The binder covered one face of a β-sheet, along with loops at its edge, on a DUF3558 domain-containing protein from Dactylosporangium. This surface had aromatic and small nonpolar side chains in the middle and charged ones around them. The binder, a 71-residue miniprotein, lay across it mainly through its second and third helices.

Target sequence: MTLRTAVLSASVLLALAGCGDDPSGQAQQAETKRNGGLYDAVDVCGLATDDQLKAALGEAPGTKERRDTDSLKACAVDGASGDFYLFMVLVRPSMGAAQQVAYDKNAAKDAKSIDATTFSSVSDGEAHVETANGELVVRVSLVYYQDGGSITDGPAVVGRLHTLLGAITRKT

Starting binder sequence: GKTLTAEMVETYPHPSEEHRFRVERLARKYEAAETVEAKKKYLRYIIVFLKRRPGSPPDLLEYVKEVLREL

The two are predicted to dock like this:
């Protein structure tokens, strides 16, 4: 019974804070996790193992390219075939992570909720999954290079990207 | 003839910093390419990316098409 863990009387106030943070895990509000400081030092290319990248890509990972700016940190990972790439992004938004994800979802074409803080979007040539994780927004996309390269099994690709997104969020 | 650089790409009014980075990355691959065929390939990738995204700078798209045409 994680909701009523251990410190019931002294923890009525602590349980409210703890209930928001730890016992419910994935159900906790993104804004209760204080991970914004991680942004300053993070290497997004280091947040996933090659096996996790391979699982998301559906093939061996190739060249990685890191990009760090004040507003965005990213890693682009080519698939070995050269036909597409994986794009992993971490953002510390000024409007708050949950608000940024809601804004992004409303702007995205054919967005679908996965949960309260997570959405997916599949367009011609790109699949995208995005979540709020504490103070940070985490984005994972699979992007085809060529015209006519398209996402033919959107749900399967979204599933693979959502798994990678989860691995990244556990490290942020 | 005409050429493309990541620095030129950076100066256009991209709809987001992510959009700017993704085009700049392809422009760097174009710059680094050692053969005409590889250069044409990356120019075509830029064209596909720009055509797929509403808000992409139309002047950049036309310029990249012209660079490809002159190769």
């Amino acid at each position: 019974m994680t909701l009523r863990t251990a410190v019931l009387s002294a923890s009525v106030l602590l349980a409210l804070a703890g209930c928001g943070d730890d016992p419910s895990g994935q159900a906790q509000q993104a804004e209760t996790k204080r991970n914004g400081g991680l942004y300053d030092a993070v290497d997004v290319c280091g947040l996933a193992t090659d096996d996790q990248l391979k699982a998301a890509l559906g093939e061996a990972p190739g060249t990685k390219e890191r990009r760090d700016t004040d507003s965005l940190k990213a890693c682009a990972v080519d698939g070995a075939s050269g036909d597409f790439y994986l794009f992993m992004v971490l953002v510390r938004p000024s409007m708050g992570a949950a608000q940024q994800v809601a804004y992004d979802k409303n702007a995205a074409k054919d967005a679908k909720s996965i949960d309260a803080t997570t959405f997916s979007s599949v367009s011609d040539g790109e699949a995208h999954v995005e979540t709020a994780n504490g103070e940070l927004v985490v984005r994972v996309s699979l992007v085809y290079y060529q015209d006519g390269g398209s996402i033919t099994d959107g749900p399967a690709v979204v599933g693979r990207l959502h798994t990678l997104l989860g691995a990244i969020t556990r490290k942020t | 003839g005409k050429t493309l650089t990541a620095e030129m790409v950076e100066t256009y009014p991209h709809p987001s910093e992510e959009h700017r980075f993704r085009v700049e990355r392809l422009a760097r691959k174009y710059e680094a390419a050692e053969t005409v065929e590889a250069k044409k390939k990356y120019l075509r990738y830029i064209i596909v990316f720009l055509k797929r995204r509403p808000g992409s700078p139309p002047d950049l798209l036309e310029y990249v098409k012209e660079v490809l045409r002159e190769l």

Nothing here was measured: the structures were predicted, and every effect on binding was judged from how a prediction model rated the interface. Each mutant was built on the current lead, initially the starting design, and compared with it.

## Mutant 1: p.Lys51Arg

The replacement p.Lys51Arg was predicted to be neutral. Neither lysine nor arginine at this site in the binder's third helix held a lasting contact with the target, so exchanging one positive side chain for another presumably had little to alter. It was not kept.

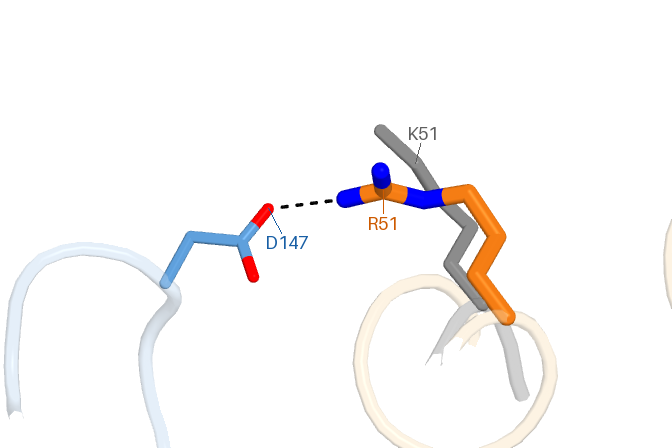
The p.Lys51Arg site with target Asp147, showing the old side chain in gray, the new one in orange and the target in blue. The close-ups each come from a single predicted structure, whose polar contacts are dashed; only those that persist from model to model count as bonds in the text.

## Mutant 2: p.Phe21Asn

With p.Phe21Asn, predicted affinity fell sharply. Phe21, in the binder's second helix, had rested against target Arg67, Ala74 and Phe87, and the mutant could not be placed reliably on the target. A small polar amide was probably a poor substitute for a broad ring on this largely nonpolar patch. Phe21 stayed.

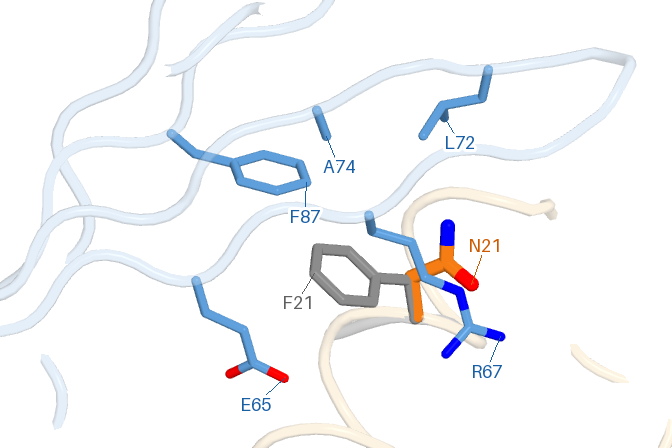
The p.Phe21Asn mutant laid onto the earlier design's pose, with target Glu65, Arg67, Leu72, Ala74 and Phe87.

## Mutant 3: p.Tyr45His

The p.Tyr45His mutant was superior by the score and became the current lead. In the third helix, Tyr45 had leaned on target Tyr145 and Gln146. Histidine kept the Tyr145 contact and hydrogen-bonded to that residue's backbone, while binder Arg52 reached target Asp124 and binder Val48 lost Gln146. The smaller polar ring may have suited the exposed backbone of this loop, although the new bond did not persist in later leads.

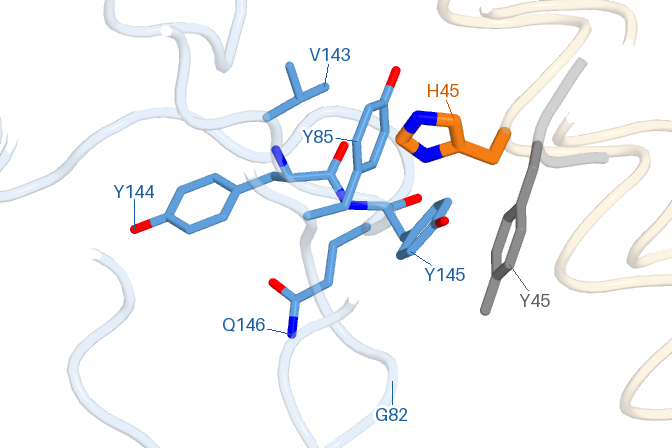
The p.Tyr45His site with target Tyr85, Tyr144, Tyr145 and Gln146.

## Mutant 4: p.Lys29Phe

Introducing p.Lys29Phe was predicted to be strongly deleterious. Lys29, in the second helix, had formed a salt bridge with target Asp78. Phenylalanine still touched the aspartate, but likely crowded its carboxylate without offering a compensating charge. The current lead was unchanged.

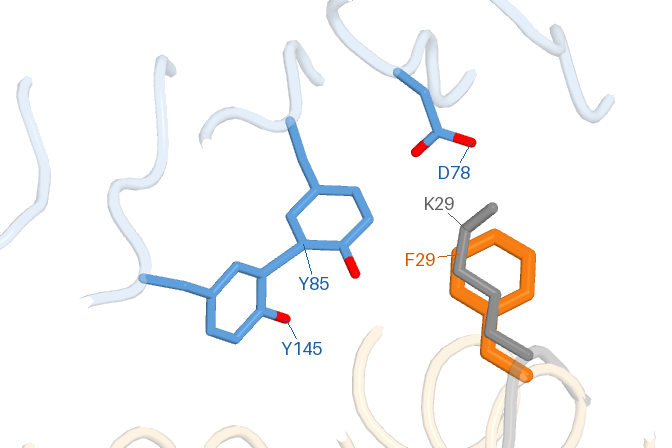
The p.Lys29Phe site with target Asp78, Tyr85 and Tyr145.

## Mutant 5: p.Arg52Thr

Predicted affinity held roughly level with p.Arg52Thr. From the third helix, Arg52 had touched target Asp124 and hydrogen-bonded to the Gly149 backbone, whereas threonine made no regular contact. New interactions, including a salt bridge from binder Arg44 to target Asp147, may have offset the loss. Arg52 appeared dispensable but was retained.

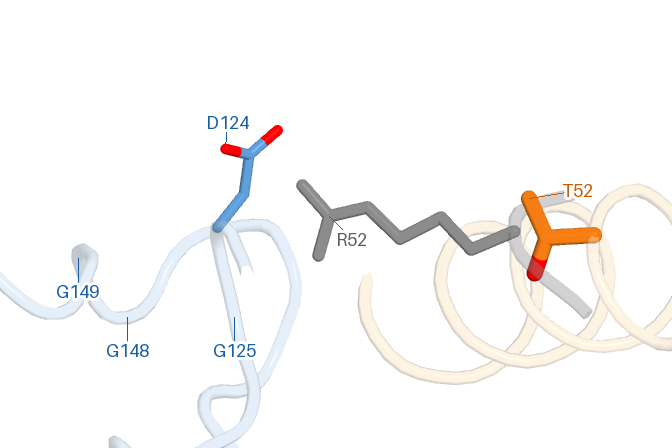
The p.Arg52Thr site with target Asp124, Gly125, Gly148 and Gly149.

## Mutant 6: p.His19Asn/p.Arg22Glu

The double mutant p.His19Asn/p.Arg22Glu was expected to be a much stronger binder, and both second-helix replacements were carried forward. Position 19 stayed clear of the target. Arg22 had hydrogen-bonded to target Tyr85, touched Phe87 and paired with Glu126. Glutamate gave up that salt bridge, kept the Tyr85 bond and lay against both rings. Binder Phe21 also traded target Ala74 for Leu72.

A shorter polar side chain may have let the helix sit better on the aromatics, but neither replacement was tested alone, so the credit belonged to the pair.

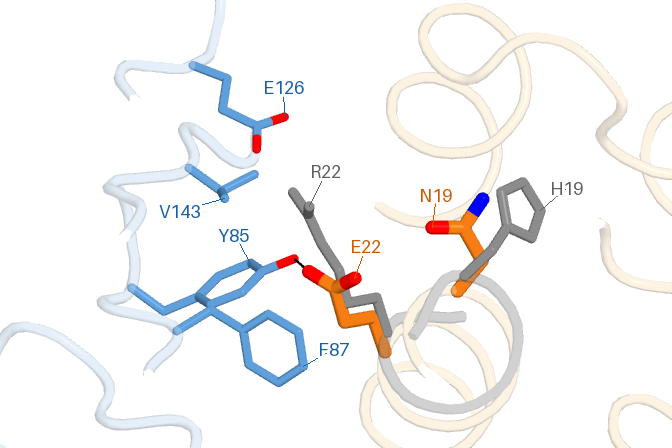
The p.His19Asn/p.Arg22Glu sites with target Tyr85, Phe87, Glu126 and Val143.

## Mutant 7: p.Phe21Tyr

By the score, p.Phe21Tyr was far inferior. In the current lead, binder Phe21 nestled among target Glu65, Arg67, Leu72, Ala76 and Phe87, and tyrosine lost Leu72 and Ala76. The site seemed to have neither room nor a partner for the added hydroxyl, so being aromatic was not enough. The replacement was dropped.

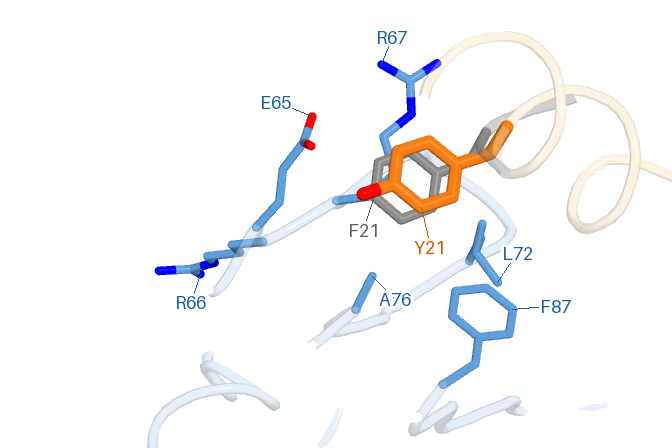
The p.Phe21Tyr site with target Glu65, Arg66, Arg67, Leu72, Ala76 and Phe87.

## Mutant 8: p.Lys29Arg

Predicted affinity rose with p.Lys29Arg, which joined the current lead. Binder Lys29 had paired only with target Asp78, while arginine bridged both Asp78 and Glu65. Its longer reach and broad guanidinium group plausibly suited this acidic pair. The binder's neighboring arginines adjusted: Arg25 released Asp78 and gained target Tyr85, and Arg28 released Glu65.

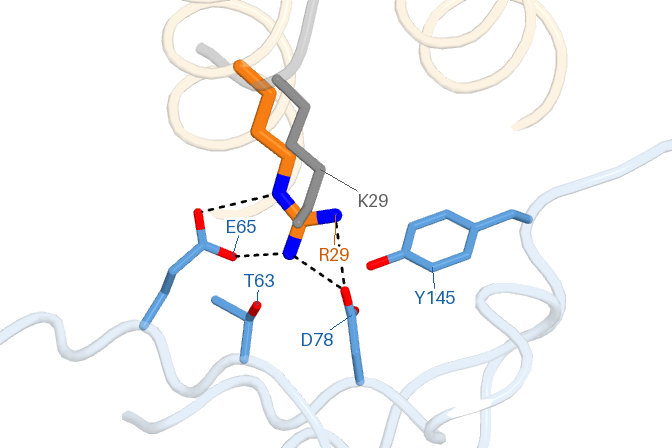
The p.Lys29Arg site with target Thr63, Glu65, Asp78 and Tyr145.

## Mutant 9: p.Glu10Leu

The p.Glu10Leu mutant was expected to bind about as well as the current lead. Glu10, in the first helix, had only grazed target Arg67, and leucine found no lasting partner. The position probably lay too far out for added hydrophobic surface to help, and glutamate stayed.

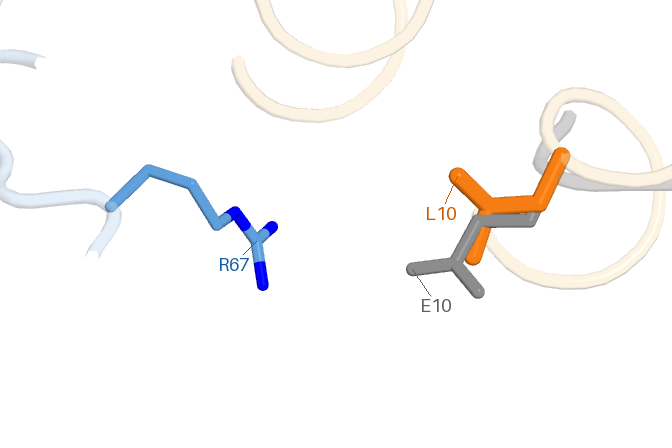
The p.Glu10Leu site with target Arg67.

## Mutant 10: p.Arg53Glu

A large drop in predicted affinity followed p.Arg53Glu. Arg53, in the loop after the third helix, had formed a salt bridge with target Glu126. Glutamate instead hydrogen-bonded to target Thr2, and contacts loosened elsewhere, including that of binder Phe21 with target Leu72. Reversing the charge likely turned attraction to Glu126 into repulsion. Arg53 was kept.

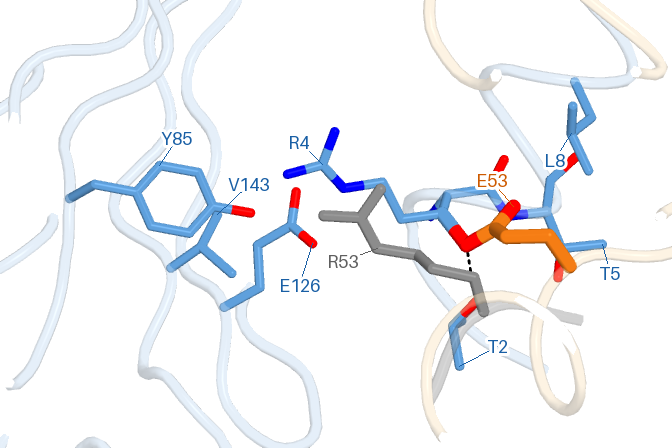
The p.Arg53Glu site with target Thr2, Tyr85, Glu126 and Val143.

## Mutant 11: p.Pro15Thr/p.Arg25Lys

Together, p.Pro15Thr/p.Arg25Lys were predicted to be deleterious. Loop position 15 was away from the target before and after. Arg25, in the second helix, had stretched across target Ala76, Tyr85 and Tyr145 while pairing with Glu65. Lysine still touched Glu65 and hydrogen-bonded to Tyr145, but lost the salt bridge and the remaining packing. This suggested a need for arginine's shape as well as its charge, though losing the proline could also have contributed. Neither replacement was kept.

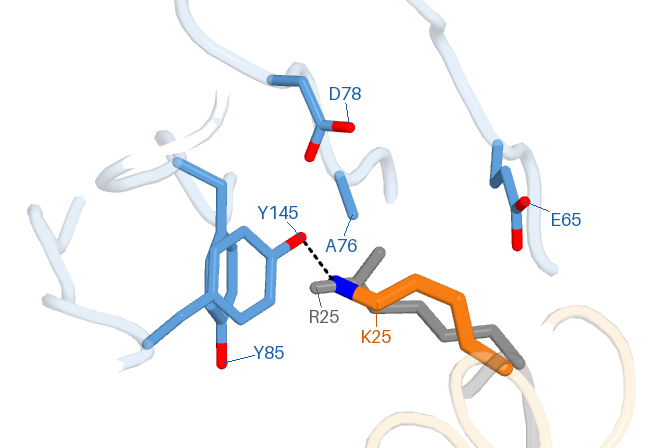
The p.Arg25Lys site with target Glu65, Ala76, Asp78, Tyr85 and Tyr145.

## Mutant 12: p.Glu22Gln/p.His45Tyr

The combination p.Glu22Gln/p.His45Tyr was on a par with the current lead by the score, and was not adopted. Binder Gln22 reproduced glutamate's hydrogen bond to target Tyr85 and its packing against Tyr85 and Phe87. The restored Tyr45 kept target Tyr145 and regained Gln146. Unless opposing effects canceled, position 22 did not need a negative charge, and histidine's earlier advantage depended on its context.

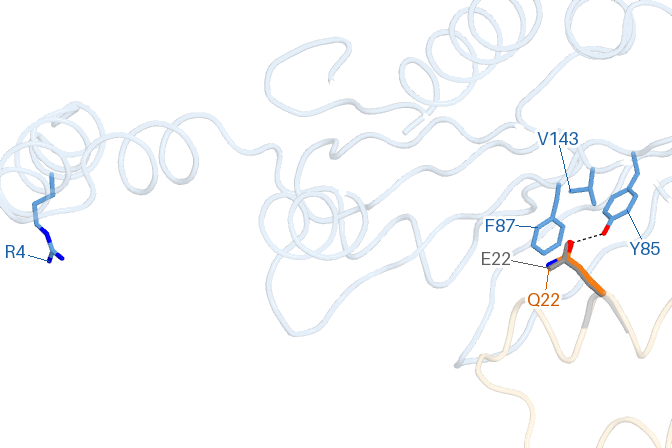
The p.Glu22Gln site with target Arg4, Tyr85, Phe87 and Val143.

## Mutant 13: p.Pro15Phe/p.Pro54Val

The p.Pro15Phe/p.Pro54Val mutant was expected to be a far weaker binder and was set aside. Neither binder loop position engaged the target before or after, and the small shifts elsewhere did not explain the result. Proline restricts the backbone, so these residues may have helped position the second helix and Arg53.

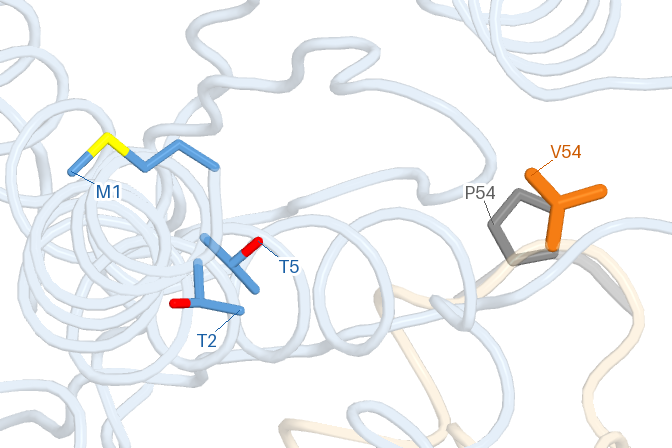
The p.Pro54Val site with target Met1, Thr2 and Thr5.

## Mutant 14: p.Phe21Thr

Predicted affinity dropped steeply with p.Phe21Thr, so the current lead stood. Binder Phe21 had spanned target Glu65, Arg66, Arg67, Leu72, Ala74 and Phe87, and with threonine no trustworthy binding arrangement emerged. Like asparagine, this short polar residue probably left the ring's site unfilled.

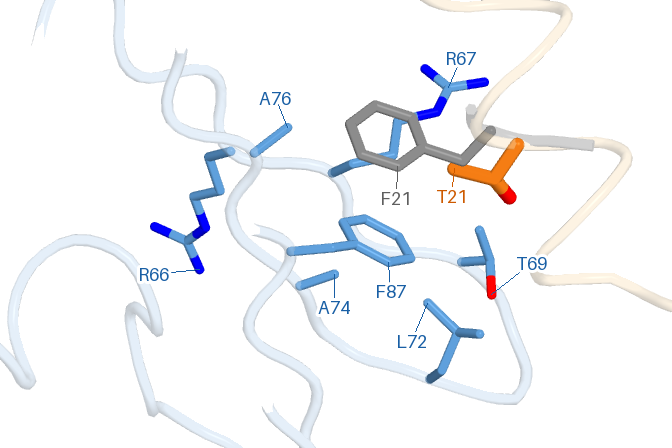
The p.Phe21Thr site with target Arg66, Arg67, Leu72, Ala74, Ala76 and Phe87.

## Mutant 15: p.Arg25Ala

The p.Arg25Ala mutant scored as greatly inferior and was discarded. Alanine only brushed target Glu65 and Tyr85, forfeiting arginine's salt bridge, its Tyr145 hydrogen bond and its broad packing. The binder shifted on the target, and its Glu22 lost the bond to Tyr85. Arg25 therefore seemed to hold its neighbors in register as well as making its own contacts.

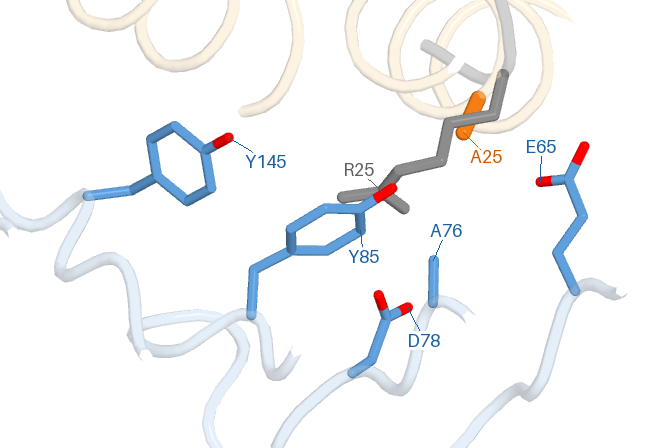
The p.Arg25Ala site with target Glu65, Ala76, Asp78, Tyr85 and Tyr145.

## Mutant 16: p.Glu22Val/p.His45Val

The pair p.Glu22Val/p.His45Val was predicted to be highly deleterious. Binder Val22 kept target Phe87 but lost both the packing and the hydrogen bond with Tyr85, while Val45 touched Tyr85 and Tyr145. The binder moved, and its Phe21 lost target Glu65, Arg66 and Leu72. The missing hydrogen bond or valine's poor helix propensity could have been responsible, and the two sites could not be separated. Neither replacement went forward.

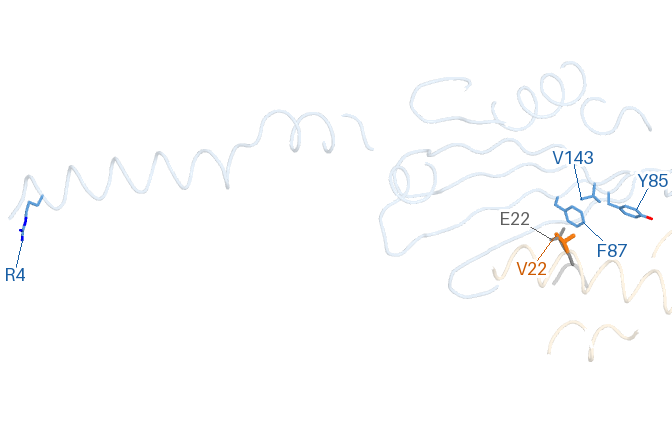
The p.Glu22Val site with target Arg4, Tyr85, Phe87 and Val143.

## Mutant 17: p.Glu17Asp/p.Glu18Trp

With p.Glu17Asp/p.Glu18Trp, predicted affinity fell a long way. Early in the second helix, Asp17 hydrogen-bonded to target Ser71, which Glu17 had only skimmed. Glu18 had lain against target Leu72, Phe87 and Val89 and paired with Arg139. Tryptophan touched Ala74, Phe87 and Val89 but lost the salt bridge, and the binder shifted. The bulky ring may have intruded on the space used by Phe21, although Asp17 could have shared the blame. Both glutamates stayed.

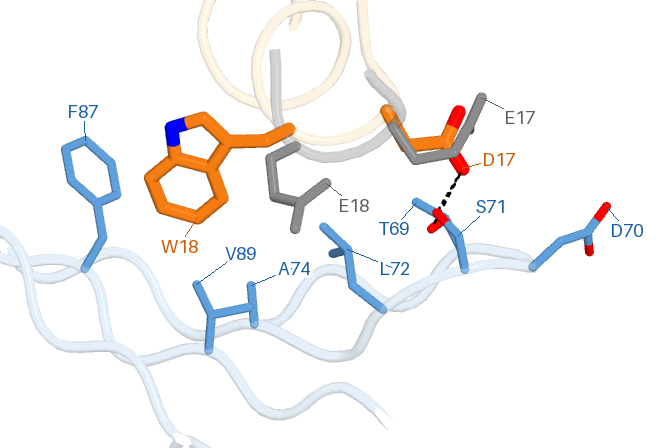
The p.Glu17Asp/p.Glu18Trp sites with target Ser71, Leu72, Ala74, Phe87 and Val89.

## Mutant 18: p.Glu10His

The replacement p.Glu10His was predicted to be neutral and was not kept. Histidine lost binder Glu10's glancing contact with target Arg67 and made no lasting one of its own. As with leucine, the position seemed peripheral to binding.

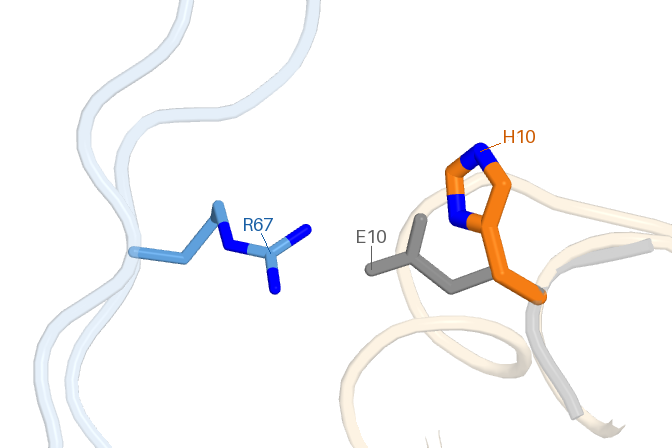
The p.Glu10His site with target Arg67.

## The best design and what the target favored

The best design was mutant 8, carrying p.His19Asn/p.Arg22Glu/p.Lys29Arg/p.Tyr45His. It was far superior to the starting design by the score, and its interface was predicted with confidence.

Final binder sequence: GKTLTAEMVETYPHPSEENRFEVERLARRYEAAETVEAKKKYLRHIIVFLKRRPGSPPDLLEYVKEVLREL

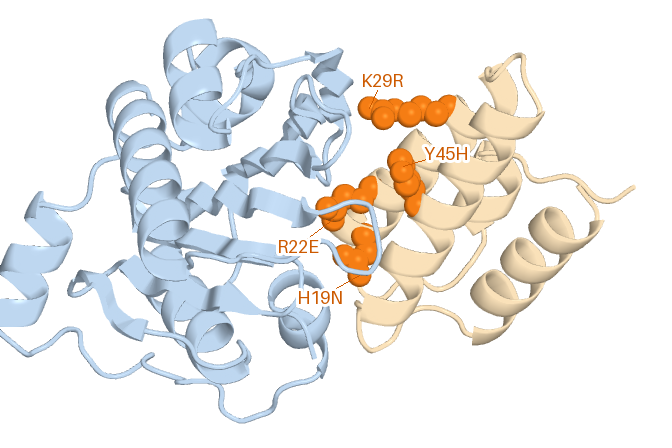
The final complex, with the target in pale blue, the binder in pale orange and side chains that differ from the start as orange spheres.

The predictions favored an interface carried by the binder's second helix. Position 21 called for phenylalanine in the site lined by target Arg67, Leu72, Ala74 and Phe87. Arginines were preferred at 25, lying across target Tyr85 and Tyr145 to reach Glu65, and at 29, bridging Glu65 and Asp78. On evidence from double mutants, position 22 suited glutamate or glutamine bonded to target Tyr85, and position 18 suited glutamate paired with target Arg139. Beyond that helix, the predictions favored Arg53 opposite target Glu126 and a histidine or tyrosine ring at 45 against target Tyr145. Binder positions 10, 51 and 52 tolerated the replacements tried.

The predictions argued against shrinking or hydroxylating Phe21, shortening Arg25, and putting a nonpolar ring against target Asp78 or an acid opposite Glu126. With less certainty about the individual residues, they also disfavored tryptophan at 18, valines at 22 and 45, and removal of the loop prolines at 15 and 54, even though those prolines made no lasting contact with the target.